A tryptophan, the only one in the chain, lies among the aromatic and acidic side chains of a mostly helical site on UPF0122 protein PBV87_13690 from Eubacteriales. A nanobody against this site was mutated stepwise, and each variant was compared with the baseline, the best design up to that point. Every structure and binding effect described here was computed, so each is a plausible estimate and none a measurement.

Target sequence (possibly a single domain): MEKFVEVSYLYDFYESLLTDKQRDLLMRYYFDDLSLGELATTYNISRQSVFDTIKKAEQKMLDLESKLELWTKYVKQEKILTEVKDKLKQCSPLGETEKEKQLQEAIALLEQLSSEM

Starting nanobody: QVQLVESGGGVVQAGGSLRLSCAASGSLLSLNIRAWYRQAPGNVRRLVAAISTRSGLTNYEDSVRGRFTISRDNAENTVSLQMNSLKPEDTAIYYCNVIIPPSPRSPREESWGQGTQVTVSS

A model of the two together, with the target as the first chain:
Amino acid sequence: MEKFVEVSYLYDFYESLLTDKQRDLLMRYYFDDLSLGELATTYNISRQSVFDTIKKAEQKMLDLESKLELWTKYVKQEKILTEVKDKLKQCSPLGETEKEKQLQEAIALLEQLSSEM
Amino acid sequence: QVQLVESGGGVVQAGGSLRLSCAASGSLLSLNIRAWYRQAPGNVRRLVAAISTRSGLTNYEDSVRGRFTISRDNAENTVSLQMNSLKPEDTAIYYCNVIIPPSPRSPREESWGQGTQVTVSS
């Protein structure tokens, strides 16, 4: 998986739980394309310290996701909601028996979503 | 299911500009990565630019950095690629894409458009 995609998703859910330094270094490295050397100069610290801080920030977000599953649950919930919307949209052209089937499937999906929250 | 429609391709002289647009419709997750890829003849598709539709954070291939700008319009569910200072090596079919990984480090789910041809004459 491309690192940009992974870091972007983790950042969207967990950036507020990083320290200001972690957030700033992560952002400048992955999104502003600054090198470890450029960041080391800007912050007056070693290149190794910059790298360790960025890796610690990444690992912290991965650890949070492993426990809280905010990203995983969001994707699952949105897929269920999307399927519910699709089934409800499909009811309009159907006969009564098929409308009932689609409605019952949509209701079941909503109950599944509620139980998993 | 997501439907993606690219537009804005064409033929242009080297040094010219084009703006590609990608409209998305259907059931689309609000938190996603939108991207442009390109495929030159005889090559694989390669990432050109990507944007997070939530945060607006972007990423560019080195060869297009400073020349191409990816942007979003979340209200219109549209992502655009402004291509300036075009070179003959930018000639390719450009595809827009939606990337939705179900969890970190898992295989991502992708949806693709049909592509739009960009031809840069020398």
């Amino acid at each position: 998986m491309e690192k940009f995609v992974e870091v972007s998703y983790l950042y969207d859910f967990y950036e507020s739980l990083l320290t200001d330094k972690q957030r700033d270094l992560l952002m400048r490295y992955y999104f502003d394309d600054l090198s470890l050397g450029e960041l080391a100069t800007t912050y007056n610290i070693s290149r190794q310290s910059v790298f360790d801080t960025i890796k610690k920030a990444e690992q912290k977000m991965l650890d949070l996701e492993s426990k809280l599953e905010l990203w995983t649950k969001y994707v699952k919930q949105e897929k269920i909601l999307t399927e519910v919307k699709d089934k409800l949209k499909q009811c309009s052209p159907l006969g009564e028996t098929e409308k009932e089937k689609q409605l019952q499937e949509a209701i079941a999906l909503l109950e599944q979503l509620s139980s998993e929250m | 299911q997501v439907q993606l429609v690219e537009s804005g391709g064409g033929v242009v002289q080297a040094g010219g500009s084009l703006r590609l647009s990608c409209a998305a419709s259907g059931s689309l997750l609000s938190l996603n990565i939108r991207a442009w890829y390109r495929q030159a003849p005889g090559n694989v598709r390669r990432l050109v630019a990507a944007i997070s539709t939530r945060s607006g954070l972007t990423n560019y291939e080195d060869s297009v950095r400073g020349r191409f700008t990816i942007s979003r319009d979340n209200a219109e569910n549209t992502v655009s690629l402004q291509m300036n200072s075009l070179k003959p090596e930018d000639t390719a079919i450009y595809y827009c894409n939606v990337i939705i990984p179900p969890s970190p480090r898992s295989p991502r789910e992708e949806s693709w458009g049909q592509g739009t041809q960009v031809t840069v004459s020398s």

Residues were numbered sequentially along each chain, without an antibody numbering scheme. Initially, the binder's CDR1 reached the target's Tyr9 and Tyr74, CDR2 lay against Phe4 and Phe31, and CDR3 met Val5 and Trp71.

## Variant 1: positions 103 and 109

Ser103Asn with Glu109Lys was predicted to weaken binding. In CDR3, Ser103 had rested on the target's Thr72, and Glu109 had formed a salt bridge with its Lys79. Charge reversal may have introduced repulsion, but the variant could not be placed reliably, and neither mutation was tested alone.

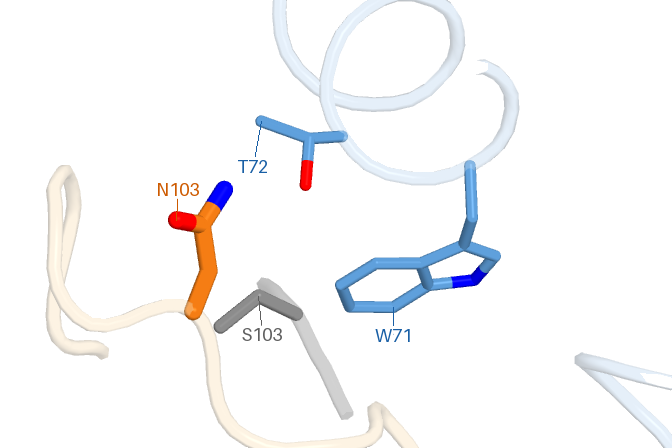
Ser103Asn beside Trp71 and Thr72, with the old side chain gray, the new one orange and target residues blue. In every panel, a dashed line is a polar contact in that particular model; the text goes by what most predictions agree on, which may be fewer bonds.

## Variant 2: position 102

Pro102Leu left predicted binding essentially unchanged and was not kept. Both side chains only grazed the target's Trp71, Thr72 and Val75, with leucine also brushing Lys79, which suggested a peripheral position. Binder Ser52 and Ile99 lost hydrogen bonds without evident cost.

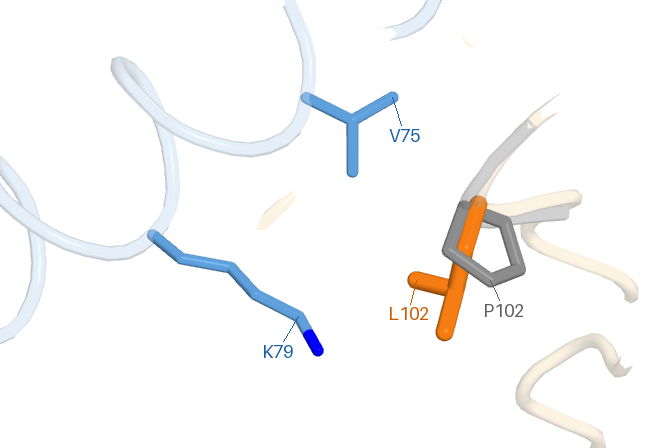
Pro102Leu with target Val75 and Lys79.

## Variant 3: positions 55 and 58

Ser55Asn with Thr58His brought a predicted gain and became the baseline. Both original CDR2 residues had made only glancing contact. Asn55 now hydrogen-bonded to the backbone of target Ser8. His58 lay against target Phe31, bonded to its backbone and to Asp33, and paired backbone to backbone with Tyr30. These bonds plausibly anchored the loop, although the credit could not be divided between the mutations.

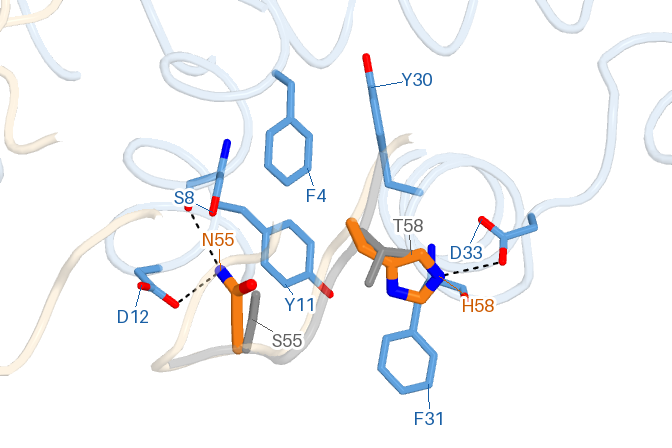
Thr58His and Ser55Asn near target Ser8, Tyr30, Phe31 and Asp33, with the old binder superimposed on the new pose.

## Variant 4: positions 27 and 29

Computed binding went down with Ser27Val and Leu29Arg, both in CDR1. Valine could not replace the hydrogen bond from Ser27 to target Asp86, and arginine put a charge where Leu29 had lain against target Val75, Glu78 and Lys79. Either might have mattered, as no dependable pose emerged.

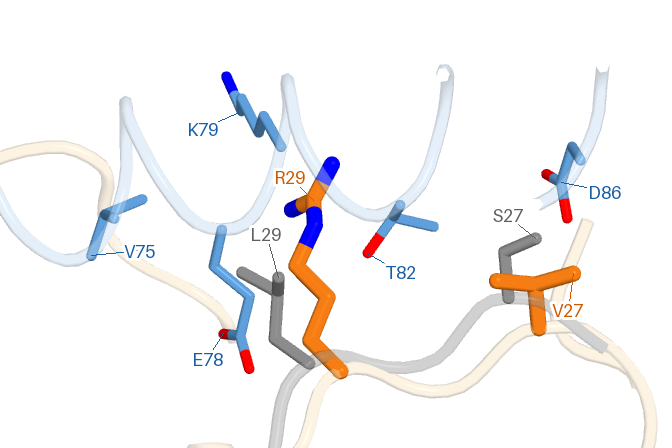
Leu29Arg and Ser27Val with target Val75, Glu78, Lys79, Thr82 and Asp86.

## Variant 5: position 57

Leu57Asn was inferior by the score. Leucine had nestled among the target's Phe4, Tyr11, Tyr30 and Phe31, whereas asparagine retained only Phe31. A small polar amide was presumably a poor filling for this aromatic pocket.

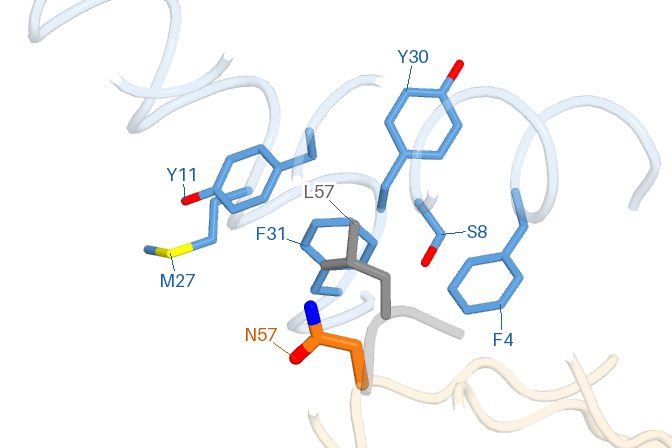
Leu57Asn among target Phe4, Tyr11, Tyr30 and Phe31.

## Variant 6: positions 54 and 108

Arg54Lys with Arg108Leu made no appreciable difference to predicted binding, and the baseline stood. Lysine preserved both the positive charge and the contact with target Asp12. Leu108 gave up a salt bridge to target Glu2 and scarcely reached the surface, suggesting that this bridge was dispensable.

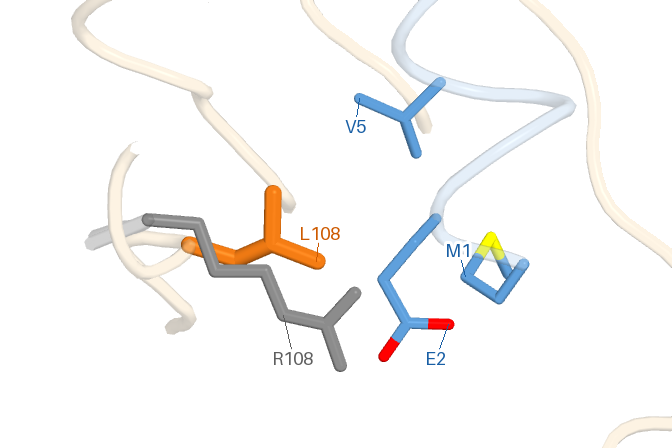
Arg108Leu with target Met1, Glu2 and Val5.

## Variant 7: position 52

Ser52Pro produced a large predicted loss. The serine, in CDR2, had hydrogen-bonded to target Ser8. Proline lacks a hydroxyl and constrains the backbone, so it may have distorted the loop, though the modelled complex was too uncertain to show this.

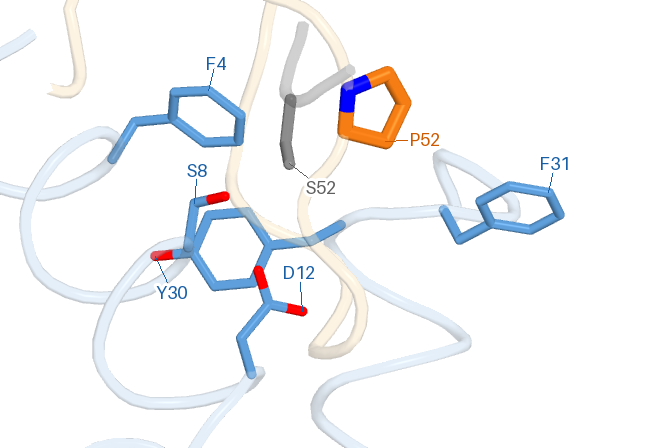
Ser52Pro near target Phe4, Ser8 and Asp12, with the variant overlaid on the earlier design's pose.

## Variant 8: positions 33 and 57

Predicted binding was sharply reduced by Ile33Val with Leu57Arg. Valine shortened a CDR1 side chain that had covered target Phe4, Val5 and Tyr9, while arginine replaced the aromatic pocket's hydrophobic occupant with a charged one. Both were plausible liabilities, but there was no trustworthy pose to examine.

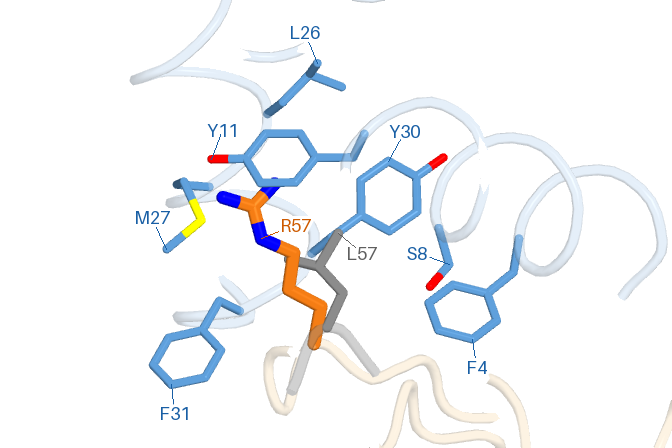
Leu57Arg near target Phe4, Tyr11, Tyr30 and Phe31, with the variant overlaid on the earlier design's pose.

## Variant 9: position 55

Asn55Leu was predicted to weaken binding. Leucine found target Tyr11 but forfeited the hydrogen bond to the Ser8 backbone, and binder Ser52 also lost its bond to Ser8. Polar anchoring seemed to be worth more here than added hydrophobic contact.

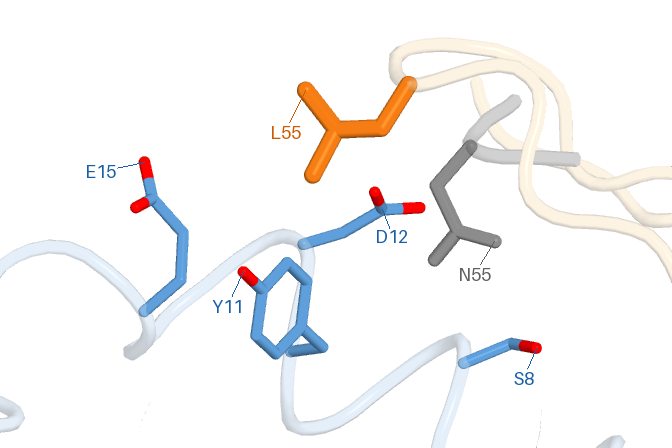
Asn55Leu with target Ser8, Tyr11 and Asp12.

## Variant 10: position 29

With Leu29Asn, computed binding went down. Of the leucine's target partners Val75, Glu78 and Lys79, only Glu78 remained, and binder Ser27 lost its bond to target Asp86. Leucine had probably exploited the nonpolar stems of the charged side chains, which asparagine would cover less well.

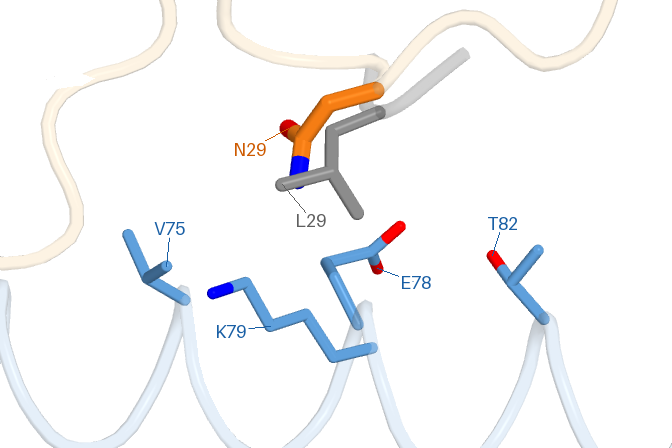
Leu29Asn with target Val75, Glu78 and Lys79.

## Variant 11: position 57

Leu57Phe was superior by the score and was carried forward. The ring kept all four of leucine's aromatic partners on the target and added Met27. A larger, flat, nonpolar side chain apparently filled the pocket more completely.

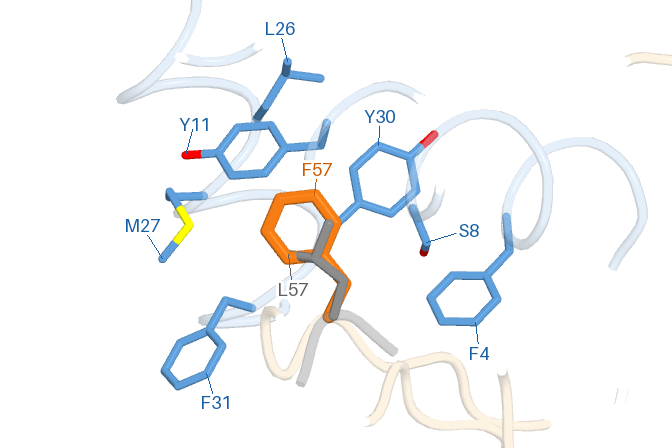
Leu57Phe among target Phe4, Tyr11, Met27, Tyr30 and Phe31.

## Variant 12: positions 27 and 57

Ser27His with Phe57Asn was predicted to weaken binding severely. The mutations removed the hydroxyl bonded to target Asp86 and the ring in the aromatic pocket, and no credible pose remained. The result agreed with variant 5, but the histidine's share was unknown.

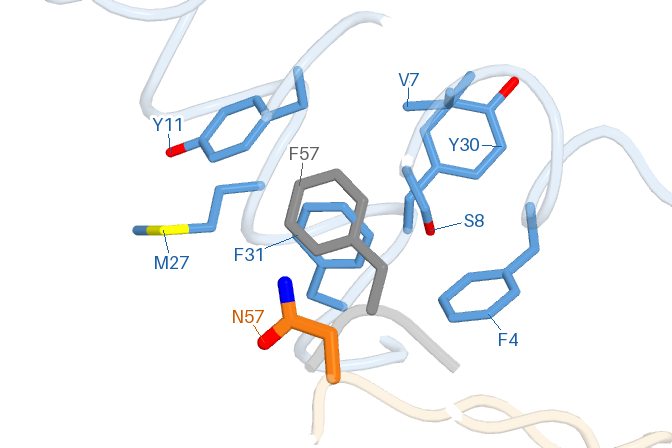
Phe57Asn with target Phe4, Tyr11, Met27, Tyr30 and Phe31.

## Variant 13: position 52

Computed binding fell steeply with Ser52Arg. In this baseline the serine only skimmed target Phe4, Ser8 and Asp12, so lost contacts hardly explained the result. The variant's placement was uncertain, but together with the proline result it suggested a cramped position needing a small, unconstrained residue.

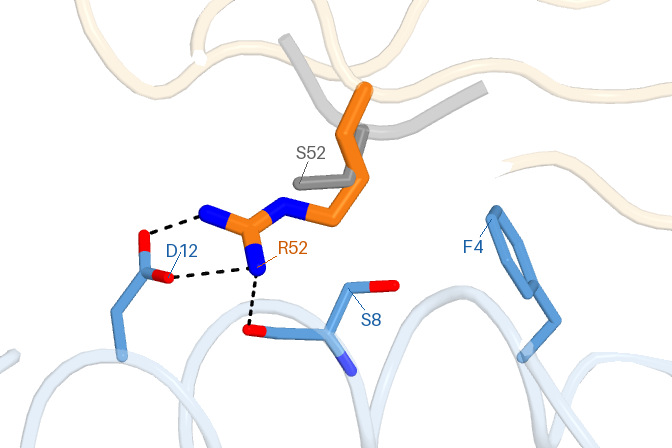
Ser52Arg with target Phe4, Ser8 and Asp12.

## Variant 14: position 103

Predicted binding was about the same with Ser103Ala, which was not adopted. Alanine rested on target Thr72 as serine had, implying that the hydroxyl contributed little.

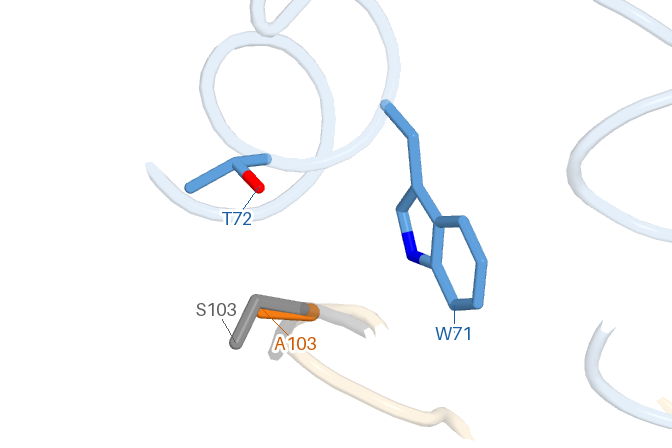
Ser103Ala with target Trp71 and Thr72.

## Variant 15: position 99

Ile99Trp resulted in a predicted loss. In CDR3, the tryptophan extended isoleucine's contact with target Val5 to Met1 and Glu2. However, binder Leu31 lost its contact with target Asp12 and its backbone hydrogen bond to Tyr74. The bulky ring may have gained local contact by unsettling CDR1.

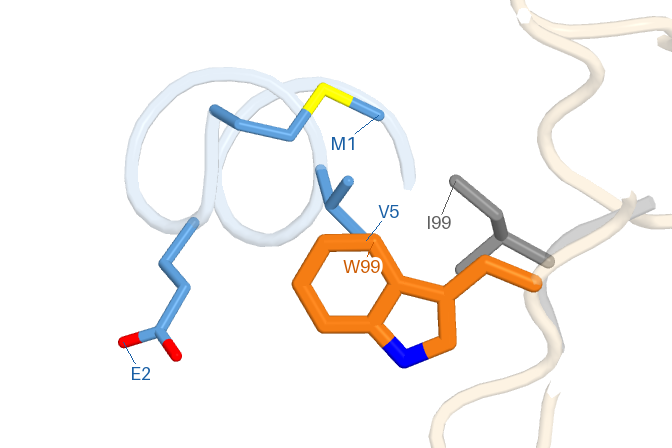
Ile99Trp with target Met1, Glu2 and Val5.

## Variant 16: position 101

Pro101Lys was predicted to strengthen binding and became the baseline. This CDR3 lysine kept proline's contacts with target Val5, Tyr9 and Trp71, including the backbone hydrogen bond to Trp71. It added a salt bridge to Glu2 and a backbone hydrogen bond to Tyr9. Elsewhere, binder Ser30 and Arg54 gained bonds to target Glu78 and Tyr74, respectively, while Leu31 lost its bond to Tyr74. Lysine probably suited the position because its stem could cover nonpolar surface while its tip reached an acid.

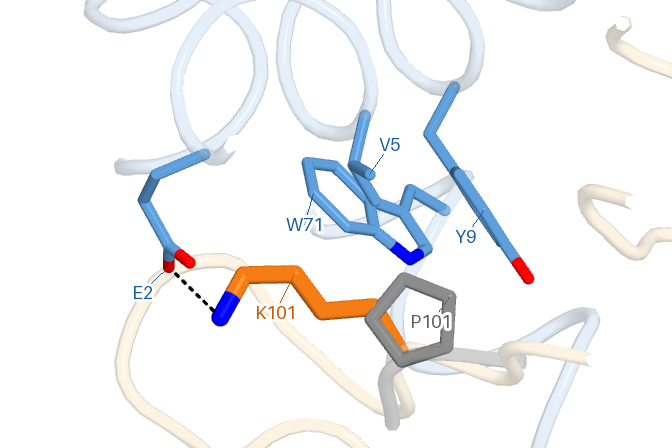
Pro101Lys with target Glu2, Val5, Tyr9 and Trp71.

## Variant 17: position 57

Phe57Tyr reduced predicted binding. Tyrosine held on to target Tyr11, Met27 and Phe31 but lost Phe4 and Tyr30, and binder Asn55 and His58 lost their bonds to the backbones of target Ser8 and Tyr30. The added hydroxyl seemed to fit poorly and to shift CDR2.

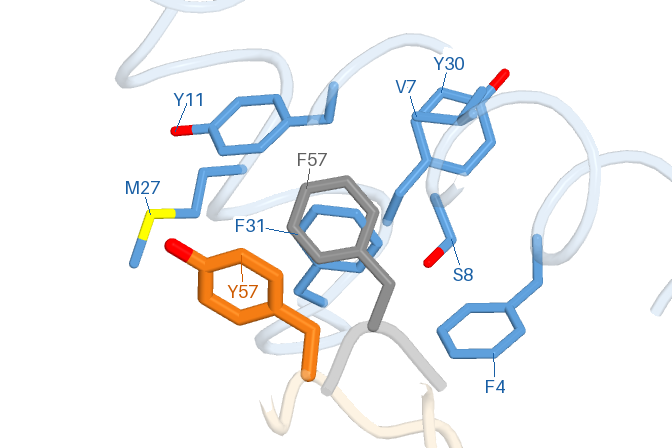
Phe57Tyr with target Phe4, Tyr11, Met27, Tyr30 and Phe31.

## The final design and the target's preferences

Variant 16 was the best design overall. It carried Ser55Asn, Leu57Phe, Thr58His and Pro101Lys, had a confidently modelled interface, and was predicted to bind far more strongly than the starting nanobody.

Final sequence: QVQLVESGGGVVQAGGSLRLSCAASGSLLSLNIRAWYRQAPGNVRRLVAAISTRNGFHNYEDSVRGRFTISRDNAENTVSLQMNSLKPEDTAIYYCNVIIKPSPRSPREESWGQGTQVTVSS

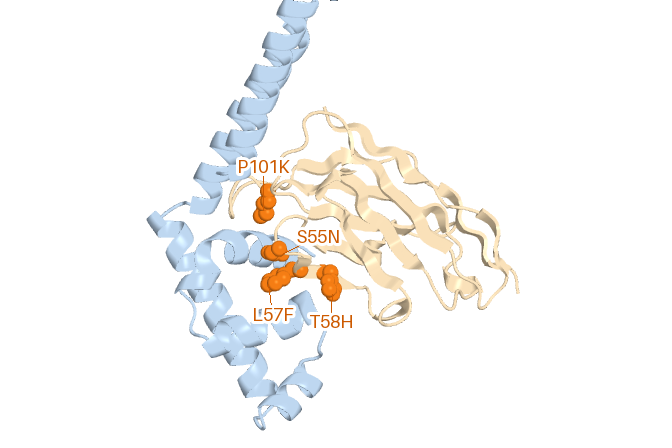
The final complex, with the target pale blue, the binder pale orange and side chains that differ from the start as orange spheres.

The predictions favored a nonpolar ring at binder position 57, seated among target Phe4, Tyr11, Met27, Tyr30 and Phe31. Beside it they favored the hydrogen-bonding pair Asn55 and His58, although histidine was never tested alone. At binder position 101 they preferred lysine, crossing target Val5, Tyr9 and Trp71 to reach Glu2. Aliphatic side chains appeared to suit binder positions 29 and 99, while Leu31 and Ile33 covered target Tyr9 but were never varied individually. Binder positions 54, 102, 103 and 108 tolerated the substitutions in variants 2, 6 and 14.

The predictions argued against polar side chains at binder position 57, even tyrosine, and against proline or arginine at 52, leucine at 55, asparagine at 29 and tryptophan at 99. Overall, they favored closely fitted nonpolar side chains bordered by hydrogen bonds to the target's backbone.